Designing a minibinder against a TonB C-terminal domain

The target is a TonB C-terminal domain-containing protein from Mucilaginibacter.

Target sequence: MKKLLFIAICLFFFNKVEAQITDTAKVDTQKFVRVEQPPQVIGGESKLFFYLKKNLKYPKSAKENNIQGTVRVTFVVERDGRLSDIKVKKSLSEDTDAEAIRLMSDPKAPKWIPGMEGGKPVRVQYSIPVYFRLDN

Starting binder sequence: DELEEALNELIEDLEDEGVEVDAEQDDDDEDIYNAILKYKGRTYYAFIYLNKDTGTAELEIIARAGDIKKWYNYDGTPYKVQ

All structures and outcomes here are computed predictions and may not reflect real binding.

1. In the starting binder, our first reference, strand residue I62 rests on target F50 and K53 and makes a backbone hydrogen bond to R133. Loop residues G76 and P78 have no steady contacts. Would dropping the I62Y, G76Q, P78W design mean missing a better binder? No, predicted binding declines. The complex cannot be modelled confidently. Tyrosine may crowd the interface, but any of the mutations could be responsible.

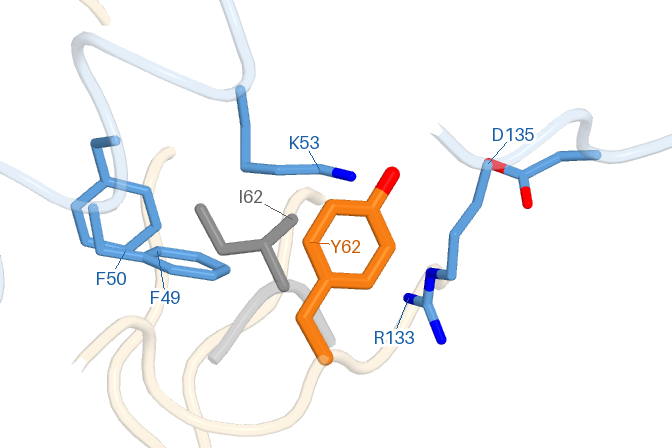
I62Y near target F49, F50, K53 and R133, with the old side chain gray, the new one orange and target residues blue. Dashes in these pictures mark polar contacts in a single prediction; only those that persist from model to model count as bonds in the text.

2. Binder Y45, on a strand, hydrogen-bonds to target E45 and packs against E45, S46, F49 and F50. Binder A46 grazes target F50, and A65 grazes E45. Is the effect of Y45F, A46P and A65L on predicted affinity positive, negative or null? Negative. No reliable pose emerges. Losing the hydroxyl and putting proline in a strand are both plausible causes.

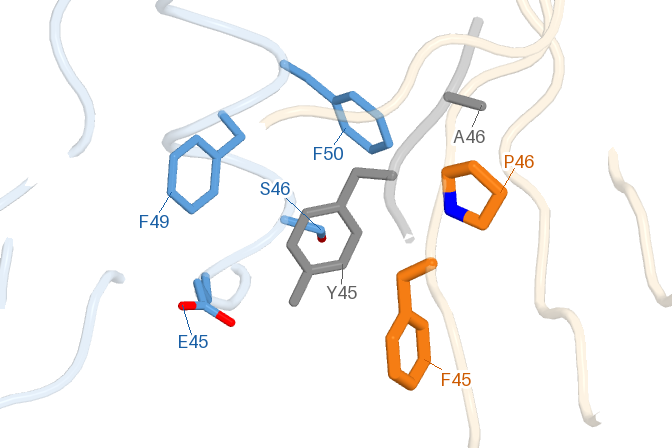
Y45F and A46P, overlaid on the reference pose, near target E45, S46, F49 and F50.

3. L14, in the binder's helix, only brushes target C10. Would you expect L14V to destabilise the complex? No, predicted stability stays about the same. The pose is uncertain, but there was probably little contact to lose, and we keep the reference.

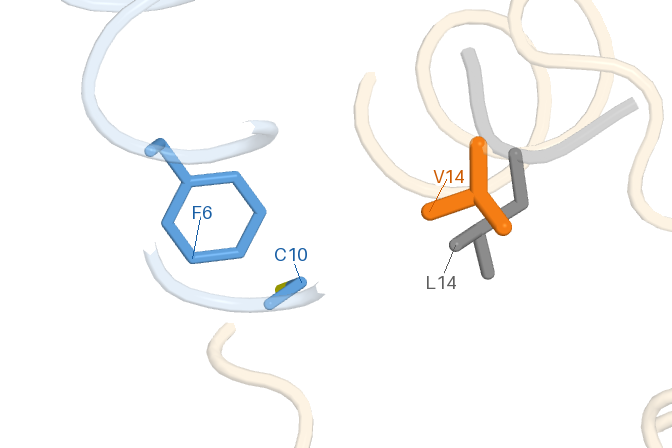
L14V near target F6 and C10.

4. Binder loop residue Y79 lies against target F32. If we set Y79V aside, do we miss a better binder? No, it is predicted to bind about equally well, so the reference stands. Valine gives up F32 and makes a backbone hydrogen bond to target Q125, suggesting that the ring is dispensable.

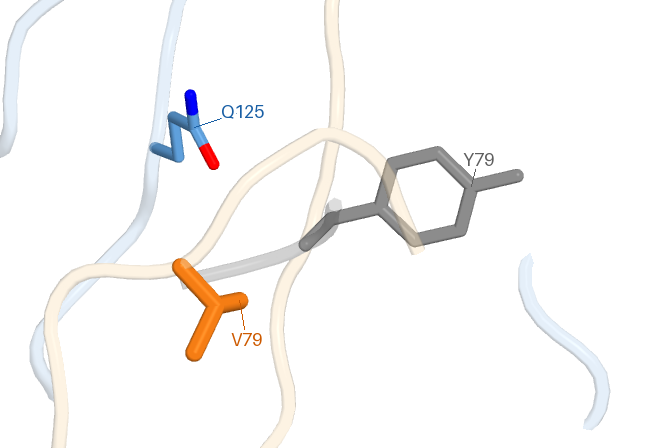
Y79V near target Q125, with the old binder overlaid on the new pose.

5. W71, on the binder's last strand, touches target V27, F32, T74, K89 and S127 and pairs backbone to backbone with Q125. Is the predicted effect of W71E positive, negative or null? Strongly positive, and this becomes the reference. Glutamate keeps the pairing, packs along target Q125 to S127, forms a salt bridge with K89 and hydrogen-bonds to S127. These polar partners probably suit an acid better than a bulky ring, even though binder K69 now sits near the like-charged target R72.

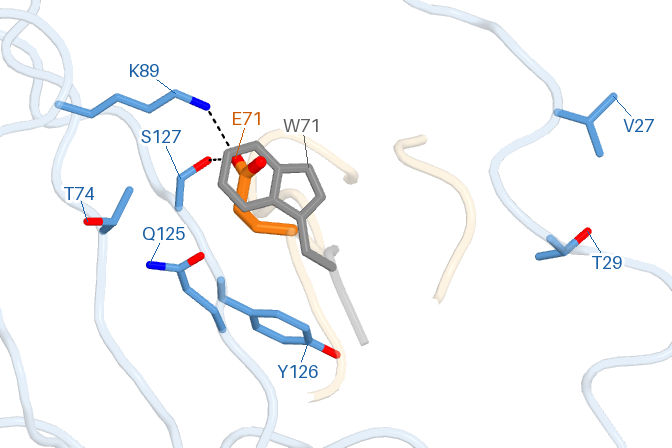
W71E among target V27, T74, K89, Q125, Y126 and S127.

6. Binder I62 packs against target F50 and K53, loop residue Y74 against target V76 and R123, and T77 against nothing steadily. Would I62L, Y74E and T77S destabilise the complex? Yes, the modelled complex is less stable. L62 adds target F49, E74 forms a salt bridge with target R72, and S77 grazes Q125. However, the pose shifts, breaking the bonds from binder Y45 to target E45 and binder E60 to target K53. Those losses may outweigh the gains.

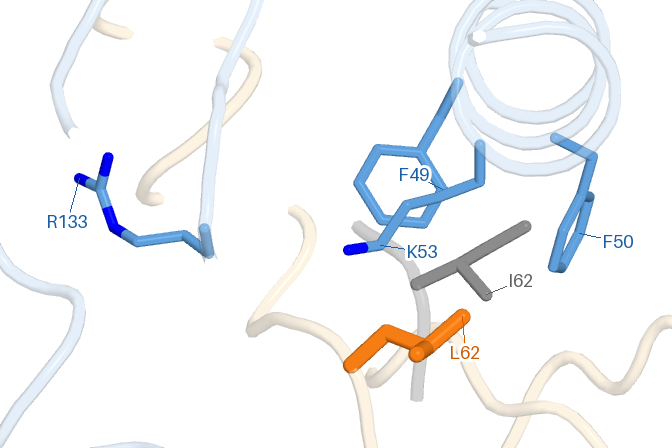
I62L near target F49, F50, K53 and R133.

7. On the binder's strands, F47 covers target F50, K53 and K54; I61 contacts F13, F14 and V17, with a backbone bond to R133; and R64 forms a salt bridge with E18. Would discarding F47Q, I61L and R64I cost us a better binder? No, predicted binding weakens. Q47 scarcely reaches target K53, L61 loses V17, and I64 has no steady partner. Lost packing and the lost salt bridge probably matter, in unknown shares.

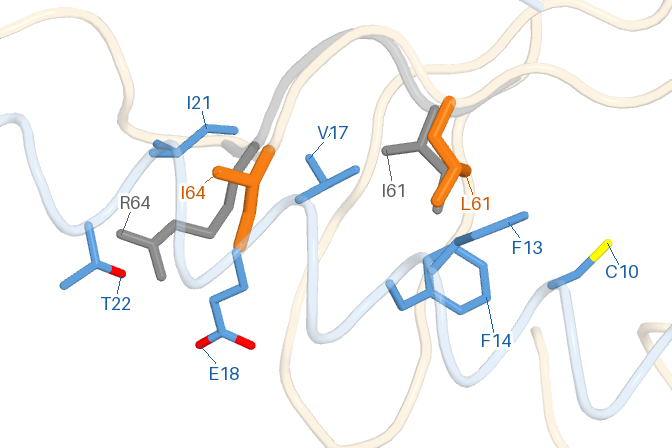
I61L and R64I near target F13, F14, V17 and E18.

8. N73, on the binder's last strand, lightly touches target R123 and V124. Does N73R raise predicted affinity, lower it or leave it alone? It lowers it sharply. The binder no longer finds a dependable pose. A long, positive side chain may fit poorly near target R123, though the old contacts offer little explanation.

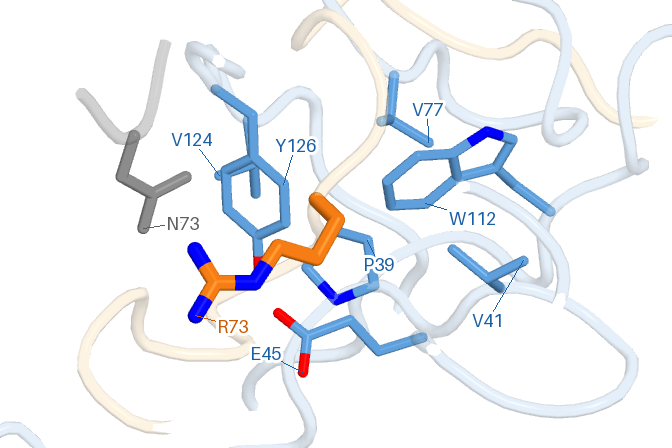
N73R, overlaid on the reference pose, near target V41, E45, W112, V124 and Y126.

9. Binder helix residue E4 has no steady contact with the target. Should we expect E4L to destabilise the complex? No, computed stability hardly changes, and the reference stays. Leucine finds no partner either, which probably explains the indifference.

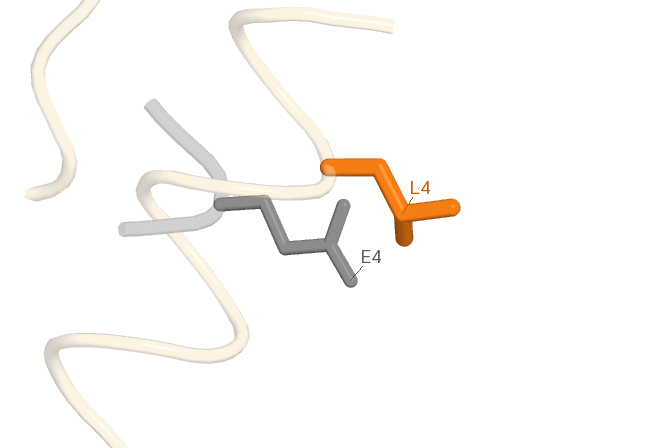
E4L, with no target residue close enough to draw.

10. D13, also in the binder's helix, leans on target I7. Would leaving out D13L mean overlooking a better binder? No, binding is predicted to decline. Leucine still touches I7, but binder L10 loses target F6. A more hydrophobic residue may simply disturb how the helix sits.

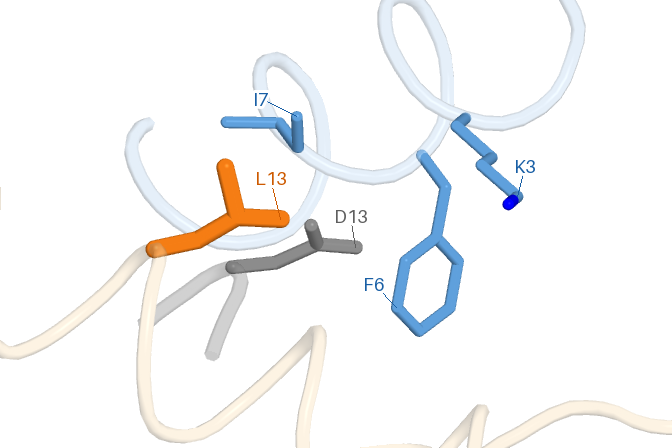
D13L near target K3, F6 and I7.

11. One helical turn along, binder E17 also packs against target I7. Is the predicted effect of E17A positive, negative or null? Negative. Alanine makes no steady contact, presumably because it is too short to reach as far as glutamate does.

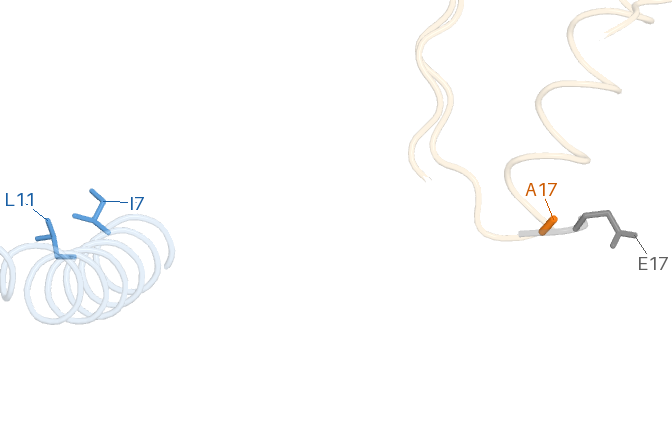
E17A near target I7 and L11.

12. Binder I62 sits on target F50 and K53, loop residue A65 skims target E45, and T77 has no steady partner. Would you expect I62L, A65E and T77S to destabilise the complex? No, it is predicted to be more stable, and all three enter the reference. The new residues touch what the old ones did, and a few nearby contacts disappear, so the contacts do not explain the gain. Design 6 shares I62L and T77S, which casts suspicion on its Y74E, although A65E could also account for the difference.

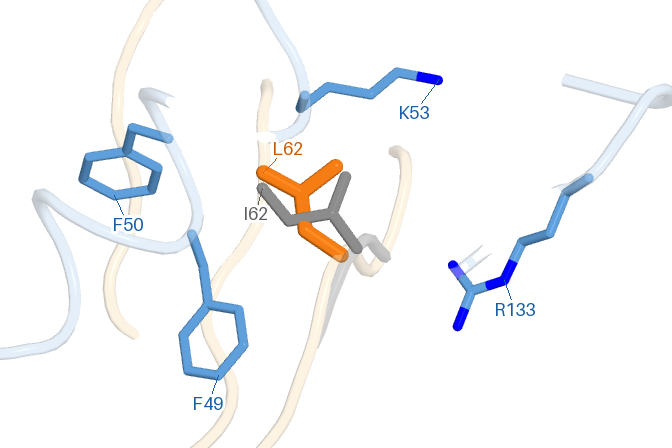
I62L beside target F49, F50, K53 and R133.

13. Binder strand residue Y49 grazes target K53. Binder K69 and Y72 pair their backbones with target S127 and Q125, while packing against R72 and Q125 respectively. Would dropping Y49P, K69E and Y72E mean missing a better binder? No, modelled binding declines. Both pairings survive and E69 forms a salt bridge with target R72, but P49 makes no steady contact, E72 loses its packing, and binder F47 loses target F50 and K54. Proline may distort the strand carrying F47, though no mutation is isolated here.

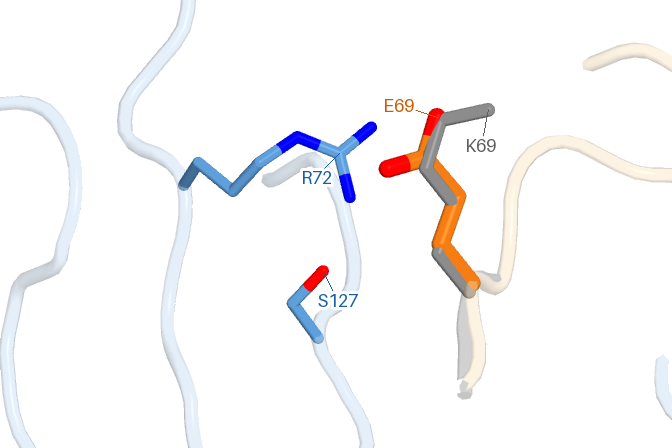
K69E near target R72 and S127.

14. In this reference, binder I61 contributes a backbone hydrogen bond to target R133. Is the effect of I61K on predicted affinity positive, negative or null? Negative. Lysine keeps the bond and touches target F13. Its charge is probably unwelcome beside this hydrophobic stretch of target helix.

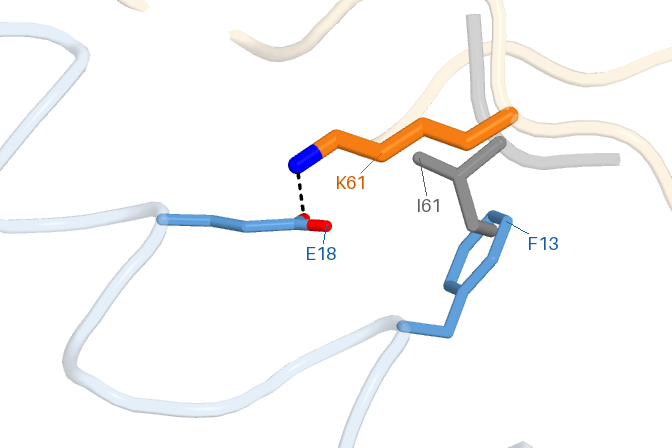
I61K near target F13 and E18, with the old binder overlaid on the new pose.

15. Binder Y45 hydrogen-bonds to target E45 and packs against E45, S46 and F49. Would Y45F alone destabilise the complex? Yes, severely, according to the prediction. No trustworthy pose remains. Only the hydroxyl is removed, so its bond to target E45 appears to be an anchor, and its loss may also explain design 2.

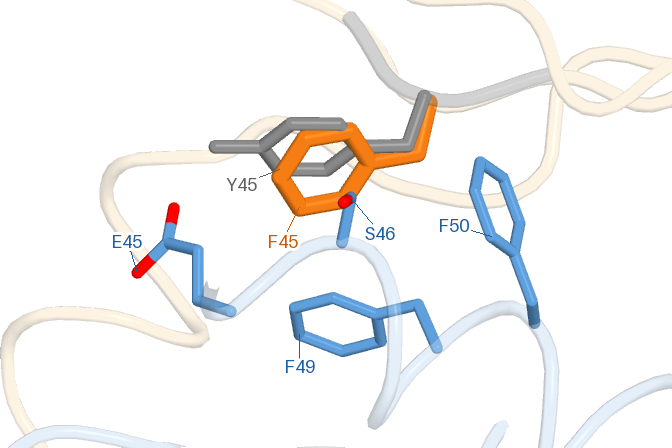
Y45F, overlaid on the reference pose, near target E45, S46, F49 and F50.

16. Binder K69 lies against target R72 and pairs its backbone with S127. Do we forgo a better binder by dropping K69P? No, predicted binding falls steeply. The pose becomes unreliable. Proline lacks a backbone NH and restricts the chain's shape, so it probably breaks the pairing between binder and target strands.

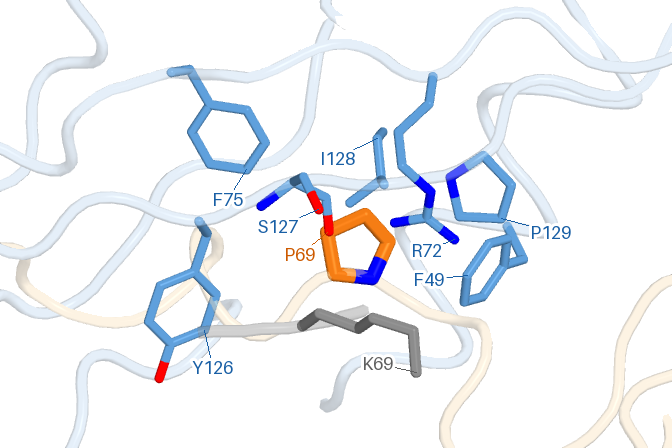
K69P, overlaid on the reference pose, near target R72, Y126, S127 and I128.

17. Binder loop residue I68 contacts target E45, F49, Y126 and I128. Is the predicted effect of I68L positive, negative or null? Positive, and it joins the reference. Leucine leaves target E45, keeps the other partners and adds L48, F75 and W112. Branching farther from the backbone probably lets it reach deeper into this hydrophobic pocket. Binder L14 also gains contact with target I7.

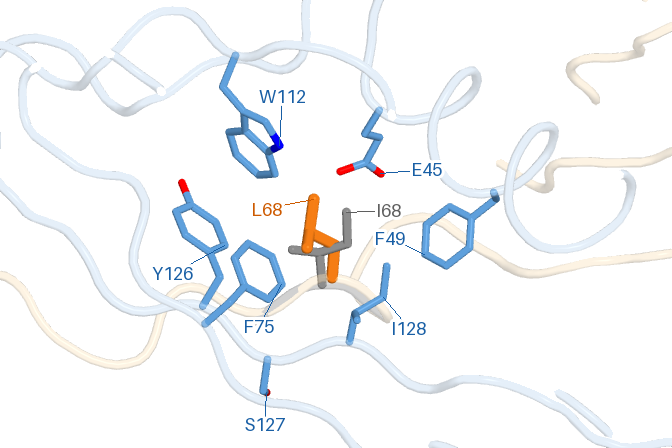
I68L among target F49, F75, W112, Y126 and I128, with the old binder overlaid on the new pose.

18. Binder K69 still pairs its backbone with target S127. Would you expect K69L to destabilise the complex? Yes, the computed loss of stability is large. Leucine retains that bond, but binder E71 stops packing against target Y126 and S127, and binder Y72 loses its pairing with target Q125. The side chain here seems to influence how the rest of the strand lies.

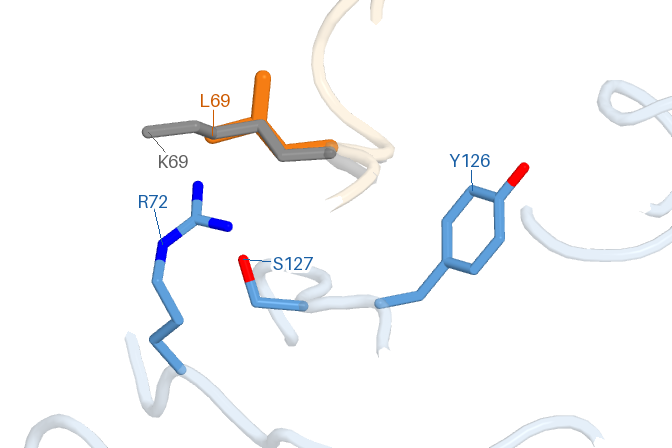
K69L near target R72, Y126 and S127.

19. Binder L10 brushes target I7, L62 packs against F50 and K53, and R64 against E18 and I21. Would dropping L10F, L62K and R64Q mean missing a better binder? No, predicted binding is far weaker. The model settles on no clear pose. Lysine beside target K53 may be repelled, and glutamine loses the charge that complements target E18, but the causes cannot be separated.

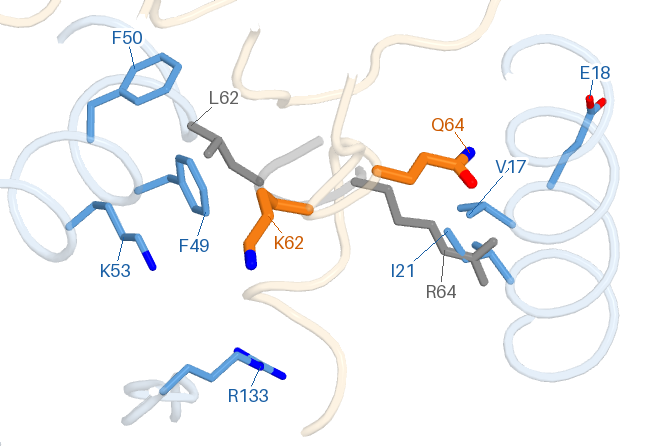
L62K and R64Q near target E18, I21, F50 and K53.

The best overall is design 17, carrying I62L, A65E, I68L, W71E and T77S. It has a confidently modelled interface and is predicted to bind far better than the starting design.

Final binder sequence: DELEEALNELIEDLEDEGVEVDAEQDDDDEDIYNAILKYKGRTYYAFIYLNKDTGTAELEILAREGDLKKEYNYDGSPYKVQ

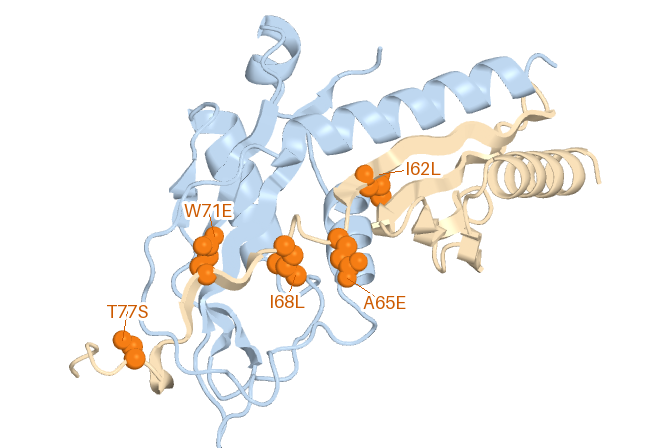
The final complex, with the target pale blue, the binder pale orange and side chains that differ from the start as orange spheres.

The predictions favor a binder strand that pairs with target Q125 and S127. On it, position 71 wants glutamate, facing target K89 and S127, and positions 69 and 73 are best left as lysine and asparagine. Just before it, leucine at 68 fills the pocket around target F49, F75, W112 and Y126. Position 45 needs tyrosine, with its hydroxyl reaching target E45.

Against the target's helices, the predictions favor isoleucine at binder 61 beside target F14, and keeping binder D13 and E17. Evidence from combined mutations more tentatively supports binder F47 and L62 against target F50 and K53, R64 near target E18, and Y74 near target R123. Avoid proline in the pairing strand, leucine at 69, arginine at 73 and lysine at 61, and distrust a new salt bridge that comes at the cost of existing contacts.